# Fitting an antibody Fv to a Xanthomonadaceae aldehyde-activating protein

A threonine next to a proline marks the loop at the heart of this site, with helices close by. The target is an aldehyde-activating protein from Xanthomonadaceae, possibly just one domain of it, and the binder is an antibody Fv. Every complex here is a computed model, so the binding outcomes are predictions rather than measurements.

Target sequence: MRQEATPLPLSIPACQPGHRPQLVTTHGAPHRYRIGGPAPATFHIECCRCGKATTPSTSRALTEGRWTEPTGQHRIPLSHLSRAREQLFAHLATAAHAA

Starting Fv: VH: QVQLQESGAELVRPGASVKLSCKASGYTFDDDYINWVKQRPGQGLEWIGNIDLDTGKINYNQKFKDKATLTVDKSSNTAYIQLSSPTSEDSAVYYCTRYENFFEYWGQGTTLTVSA VL: DIQLTQSPALMSASPGEKVTMTCSASSSVEMYYWYQQKPRSSPKPWIYLIARVASGVPARFSGSGSGTSYSLTISSMEAEDAATYYCQQAQSTPYTFGGGTKLELK

Numbering runs sequentially along each chain. Binder residues carry VH or VL, and all others belong to the target. Each design is compared with the reference, the best so far, which at first is the starting Fv.

## VH p.Asn101Tyr + VL p.Ser55Gln

What happens with a tyrosine in CDR-H3 and a glutamine in CDR-L2? Predicted affinity increases, and this design becomes the reference.

VH Asn101 lies against Thr55 and Ala84, hydrogen-bonding to Gln87 and the Ala84 backbone. The tyrosine spreads across Ile76, His80, Arg83, Ala84 and Gln87 and hydrogen-bonds to His80. A broad ring with a polar tip suits this mixed surface. VL Gln55 only grazes His91, so the tyrosine is the likelier contributor, though neither change is tested alone.

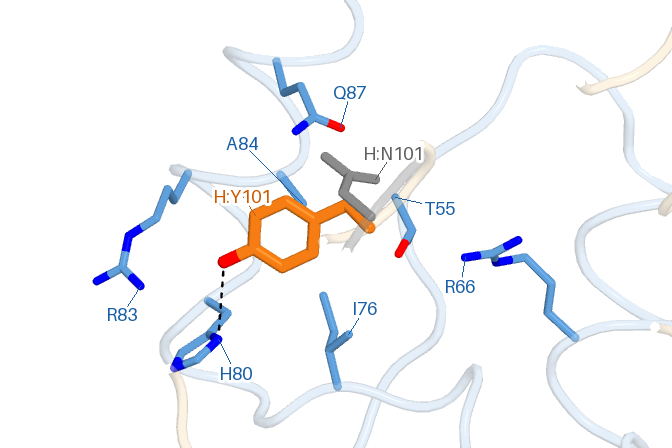
VH p.Asn101Tyr near His80, Arg83, Ala84 and Gln87, with the old side chain gray, the new one orange and target residues blue. Dashes in these pictures mark polar contacts in a single prediction; the text counts only contacts that most of the models share.

## VH p.Asn35Gln + p.Tyr99Asn + p.Phe102Leu + VL p.Tyr33Ser

How does the Fv respond to a longer amide in CDR-H1 and three rings removed from CDR-H3 and CDR-L1? The result is a large predicted loss, with no reliable pose.

In the reference, VH Asn35 hydrogen-bonds to Gln73, VH Tyr99 rests on Gln73 and His74, VH Phe102 meets Thr55 and Leu88, and VL Tyr33 brushes Arg66. Smaller side chains could leave gaps, but no single cause can be picked out.

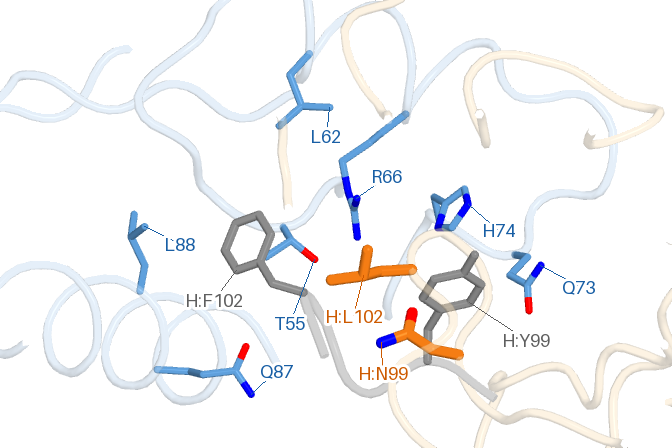
VH p.Phe102Leu + p.Tyr99Asn, overlaid on the reference pose, near Arg66, Gln73, His74 and Leu88.

## VH p.Tyr101Gln + p.Phe102Arg

What if two neighboring CDR-H3 rings become flexible polar chains? This is predicted to diminish binding sharply.

VH Gln101 packs only against Thr55, giving up the patch around His80. VH Arg102 just reaches Gln87, whereas the phenylalanine covers Thr55 and Leu88 and bonds to Gln87 through its backbone. Lost ring packing is a plausible cause.

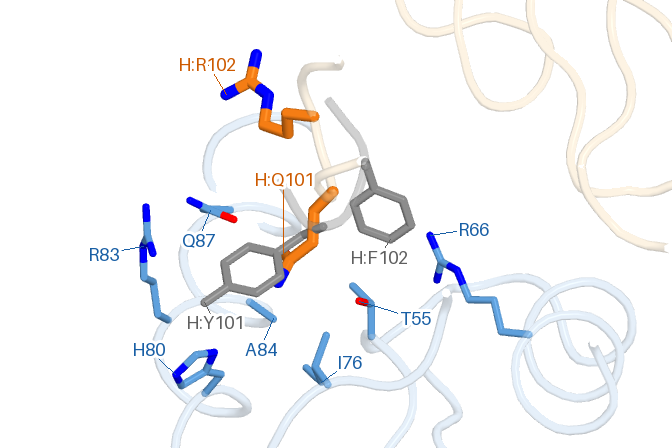
VH p.Tyr101Gln + p.Phe102Arg among Thr55, His80, Arg83 and Gln87.

## VH p.Asn59Leu + p.Phe103Arg

Where do a leucine in CDR-H2 and an arginine in CDR-H3 lead? Predicted affinity decreases steeply.

VH Leu59 sits on Thr71 as the asparagine does, but VH Lys57 loses its hydrogen bond to the Thr71 backbone. VH Arg103 keeps Gln87 and lets go of His91, a ring that phenylalanine may cover better. Either disturbance could matter.

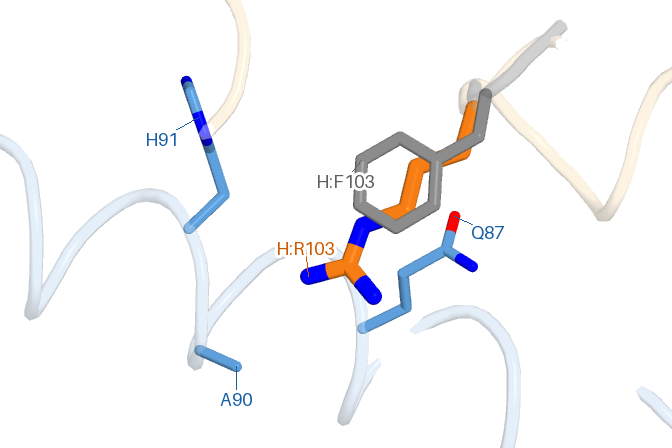
VH p.Phe103Arg beside Gln87, Ala90 and His91.

## VH p.Tyr33Asn + VL p.Ala90Arg

What follows from shrinking a CDR-H1 residue while enlarging one in CDR-L3? A large loss is predicted, and the model finds no convincing placement for the Fv.

VH Tyr33 hydrogen-bonds to the Thr71 backbone and lies over Gly72 and Gln73, a reach asparagine probably lacks. VL Ala90 is just within range of Glu69 and His74, where arginine might be crowded. Without a pose, both ideas remain guesses.

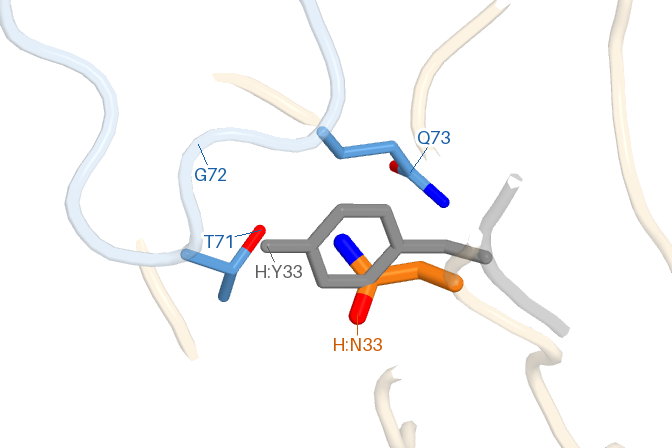
VH p.Tyr33Asn beside Thr71, Gly72 and Gln73.

## VL p.Glu30Thr + p.Met31Leu

How do two shorter, branched side chains fare in CDR-L1? They bring a predicted gain, and both enter the reference.

VL Thr30 gives up the glutamate's contact with Ala61. VL Leu31 keeps Gly65 and Arg66, trading Leu62 and His74 for Glu69. Meanwhile, VH Phe102 shifts from Thr55 to Leu62 and adds a backbone hydrogen bond to Arg66. The compact leucine may leave room for this rearrangement, although the two changes cannot be separated.

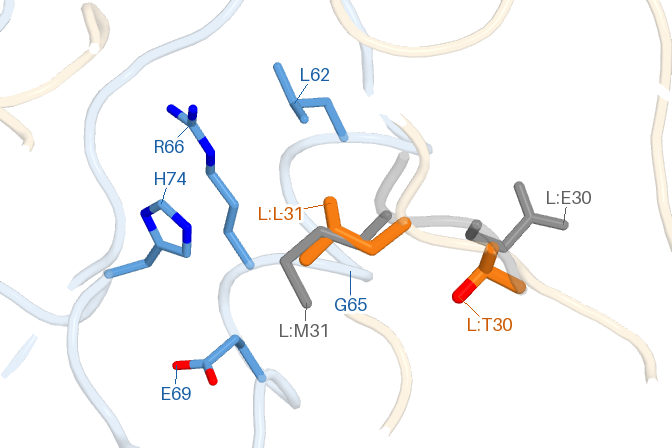
VL p.Met31Leu + p.Glu30Thr near Leu62, Gly65, Arg66 and Glu69, with the earlier binder overlaid on the new pose.

## VH p.Lys57Tyr + p.Glu100Asp

What comes of a ring in CDR-H2 and a shorter acid in CDR-H3? Predicted affinity decreases.

VH Tyr57 makes no lasting contact, forfeiting the lysine's hydrogen bond to the Thr71 backbone. VH Asp100 loses the backbone bond that the glutamate makes to Gln87, and VH Tyr27 leaves Arg83. The design thus appears to loosen on both the loop and the helix.

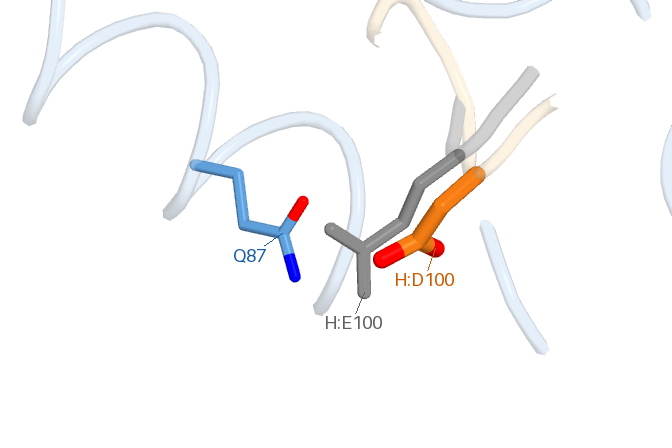
VH p.Glu100Asp beside Gln87.

## VH p.Thr55Asn + VL p.Arg52Thr

What do small polar replacements do in CDR-H2 and CDR-L2? Predicted affinity is essentially unchanged, so the reference stays.

Neither original residue holds a steady contact in the reference. VH Asn55 makes none either, and VL Thr52 only skims His91, as fits positions at the edge of the interface.

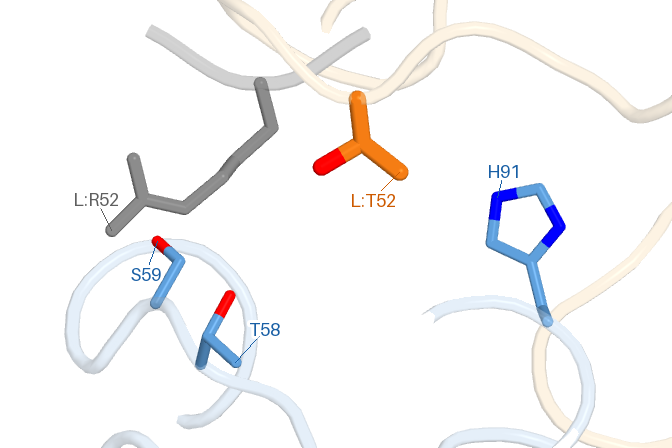
VL p.Arg52Thr near Thr58, Ser59 and His91.

## VH p.Glu100Phe + VL p.Leu49Asn + p.Arg52Thr + p.Thr93Arg

What is the effect of changing CDR-H3, CDR-L2 and CDR-L3 together? The combination is predicted to boost binding, and all four changes are carried forward.

VH Phe100 preserves the backbone hydrogen bond to Gln87, so that bond needs no acidic side chain. VL Asn49 keeps Leu62 but drops Ala61, and VL Thr52 again stays peripheral. VL Arg93 extends the threonine's contact with Pro70 to include Thr71. That longer reach may help, but the contacts explain the gain only in part.

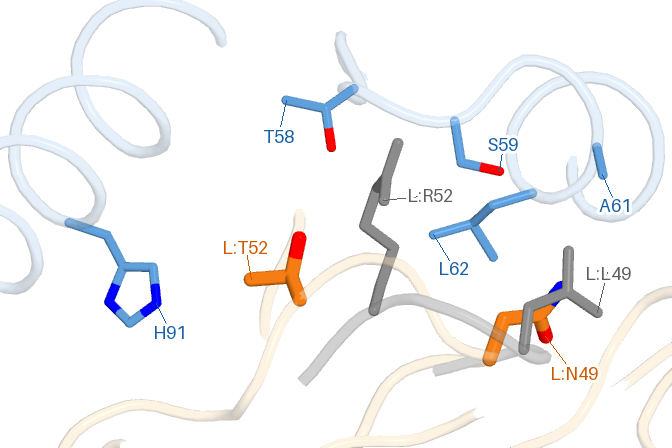
VL p.Leu49Asn + p.Arg52Thr near Thr58, Ala61, Leu62 and His91.

## VH p.Thr28His + p.Tyr99Leu + p.Phe103Thr + VL p.Ala54Ser

What if two CDR-H3 rings turn into branched side chains, alongside changes in CDR-H1 and CDR-L2? The outcome is a predicted loss.

VH Leu99 retains His74 but not Gln73. VH Thr103 leaves His91 and scarcely meets Gln87, while VH Phe102 slips off Ser57, Leu62 and Arg66. VH His28 and VL Ser54 make no steady contact, so the missing rings are the likelier explanation.

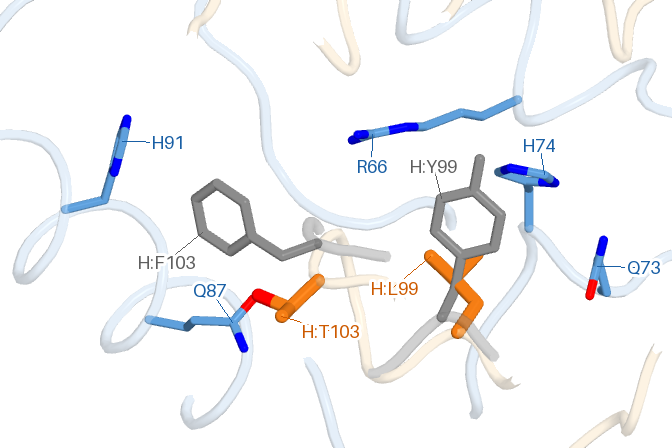
VH p.Tyr99Leu + p.Phe103Thr near Gln73, His74, Gln87 and His91.

## VH p.Thr28Tyr + p.Tyr99Ser

How does adding a tyrosine to CDR-H1 while taking one from CDR-H3 turn out? Predicted affinity decreases greatly, and the pose becomes uncertain.

VH Thr28 has no stable target contact, whereas VH Tyr99 covers Gln73 and His74. Serine is probably too small to do the same, echoing the earlier asparagine design, though the new tyrosine could also play a part.

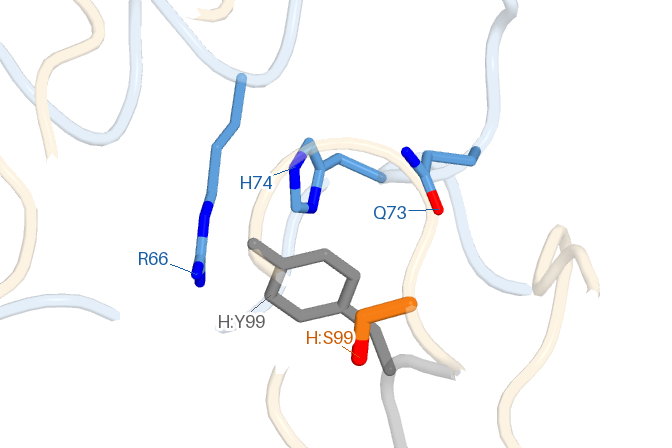
VH p.Tyr99Ser, overlaid on the reference pose, near Arg66, Gln73 and His74.

## VH p.Phe103Thr + VL p.Tyr48His

What does threonine do in CDR-H3 when paired with a framework histidine? The pair is predicted to diminish binding.

VH Thr103 again abandons His91. VH Phe102 moves toward Leu88 and His91 at the expense of Ser57 and Leu62, and VH Lys57 loses its bond to Thr71. VL His48 gives up only a faint contact with Arg66. Removing one ring may unsettle its neighbor.

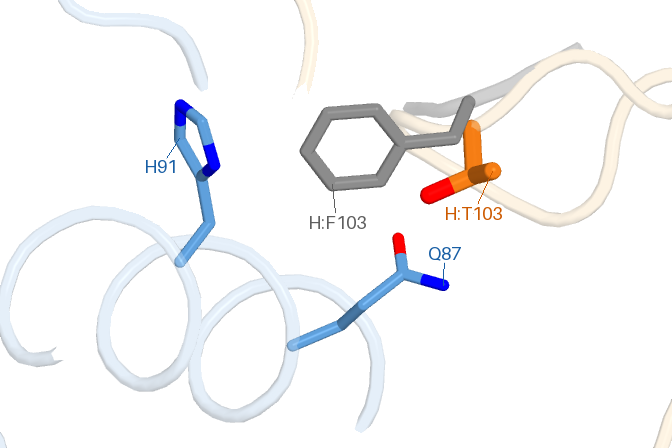
VH p.Phe103Thr beside Gln87 and His91.

## VH p.Tyr101Asp + VL p.Leu31Phe

What happens with an acid in CDR-H3 and a ring in CDR-L1? The predicted loss is large, and no trustworthy pose emerges.

Aspartate might seem a match for Arg83, but it is too small to span the surface from Ile76 to Gln87 as VH Tyr101 does. Phenylalanine may also fit poorly where VL Leu31 meets Gly65, Arg66 and Glu69.

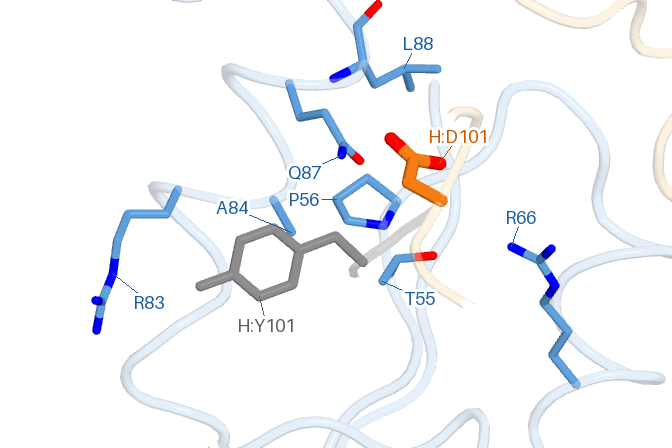
VH p.Tyr101Asp, overlaid on the reference pose, near Thr55, Arg83, Ala84 and Gln87.

## VH p.Asn59Leu + VL p.Leu31Phe + p.Tyr33Val + p.Tyr95Ala

How do four nonpolar replacements across CDR-H2, CDR-L1 and CDR-L3 perform? Predicted affinity decreases markedly.

In the reference, VL Tyr33 hydrogen-bonds to Arg66 and His74, and VL Tyr95 to Glu69, Thr71 and Gln73. Valine and alanine offer neither the reach nor the hydroxyl, and those contacts vanish, probably at considerable cost. VL Phe31 settles on Leu62, Arg66 and His74. VH Leu59 stays on Thr71, but the VH Lys57 bond again disappears.

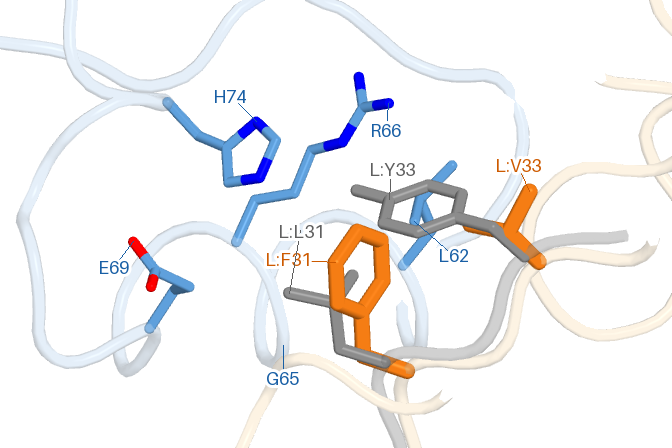
VL p.Leu31Phe + p.Tyr33Val among Leu62, Arg66, Glu69 and His74.

## VH p.Tyr99Phe + VL p.Asn49Gly

What follows when CDR-H3 loses a hydroxyl and CDR-L2 a side chain? Binding is predicted to hold about level, and the reference is kept.

VH Phe99 covers Gln73 and His74 just as tyrosine does, suggesting that the ring matters more than the hydroxyl. VL Gly49 retains only a trace of the Leu62 contact, with little apparent cost.

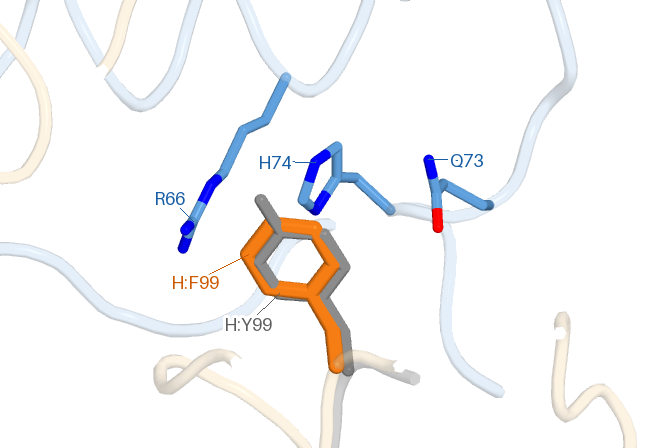
VH p.Tyr99Phe near Arg66, Gln73 and His74.

## VH p.Phe103Gln + VL p.Tyr48Thr

How do polar replacements for a CDR-H3 ring and a framework ring compare with the reference? They give a predicted loss.

VH Gln103 holds Gln87 but not His91, and VL Thr48 only brushes Leu62. Once more, VH Phe102 drifts toward His91 and VH Lys57 releases Thr71. Every replacement of VH Phe103 loses His91, which points to a need for the ring, although each comes with other changes.

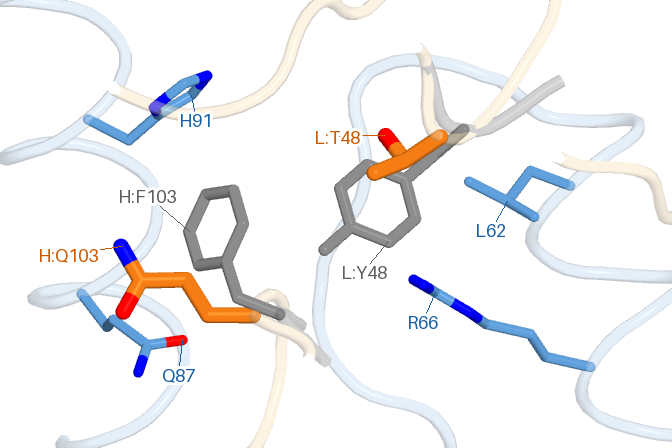
VH p.Phe103Gln + VL p.Tyr48Thr near Leu62, Arg66, Gln87 and His91.

## The resulting Fv

The best design carries VH p.Glu100Phe + p.Asn101Tyr and VL p.Glu30Thr + p.Met31Leu + p.Leu49Asn + p.Arg52Thr + p.Ser55Gln + p.Thr93Arg. It shows a large predicted gain over the start, and its interface is modeled with confidence.

Final Fv: VH: QVQLQESGAELVRPGASVKLSCKASGYTFDDDYINWVKQRPGQGLEWIGNIDLDTGKINYNQKFKDKATLTVDKSSNTAYIQLSSPTSEDSAVYYCTRYFYFFEYWGQGTTLTVSA VL: DIQLTQSPALMSASPGEKVTMTCSASSSVTLYYWYQQKPRSSPKPWIYNIATVAQGVPARFSGSGSGTSYSLTISSMEAEDAATYYCQQAQSRPYTFGGGTKLELK

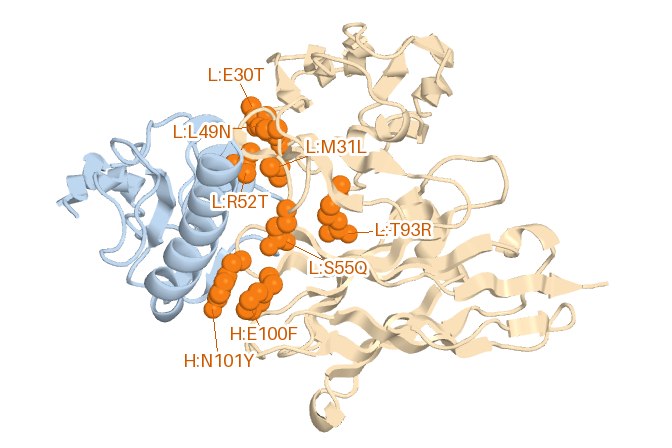
The whole final complex, with the target pale blue, the binder pale orange and side chains that differ from the start as orange spheres.

## What the target asks of a binder

Around the loop from Glu69 to His74, the predictions favor hydrogen-bonding side chains: VH Tyr33, VH Asn35, VH Asn50, VH Lys57, VL Tyr33 and VL Tyr95. They also favor a ring at VH 99, either tyrosine or phenylalanine, over Gln73 and His74.

Along the helices, they favor aromatic residues in CDR-H3: VH Tyr101 against His80 through Gln87, VH Phe102 against Leu62, and VH Phe103 against Gln87 and His91. Compact VL Leu31 suits Gly65 and Arg66, while VH 55, VL 49 and VL 52 appear tolerant.

The models argue against replacing the contacting rings with small or flexible polar side chains, stripping out the tyrosines that bond to the loop, or putting phenylalanine at VL 31. Because the changes come in groups, each of these preferences is an inference.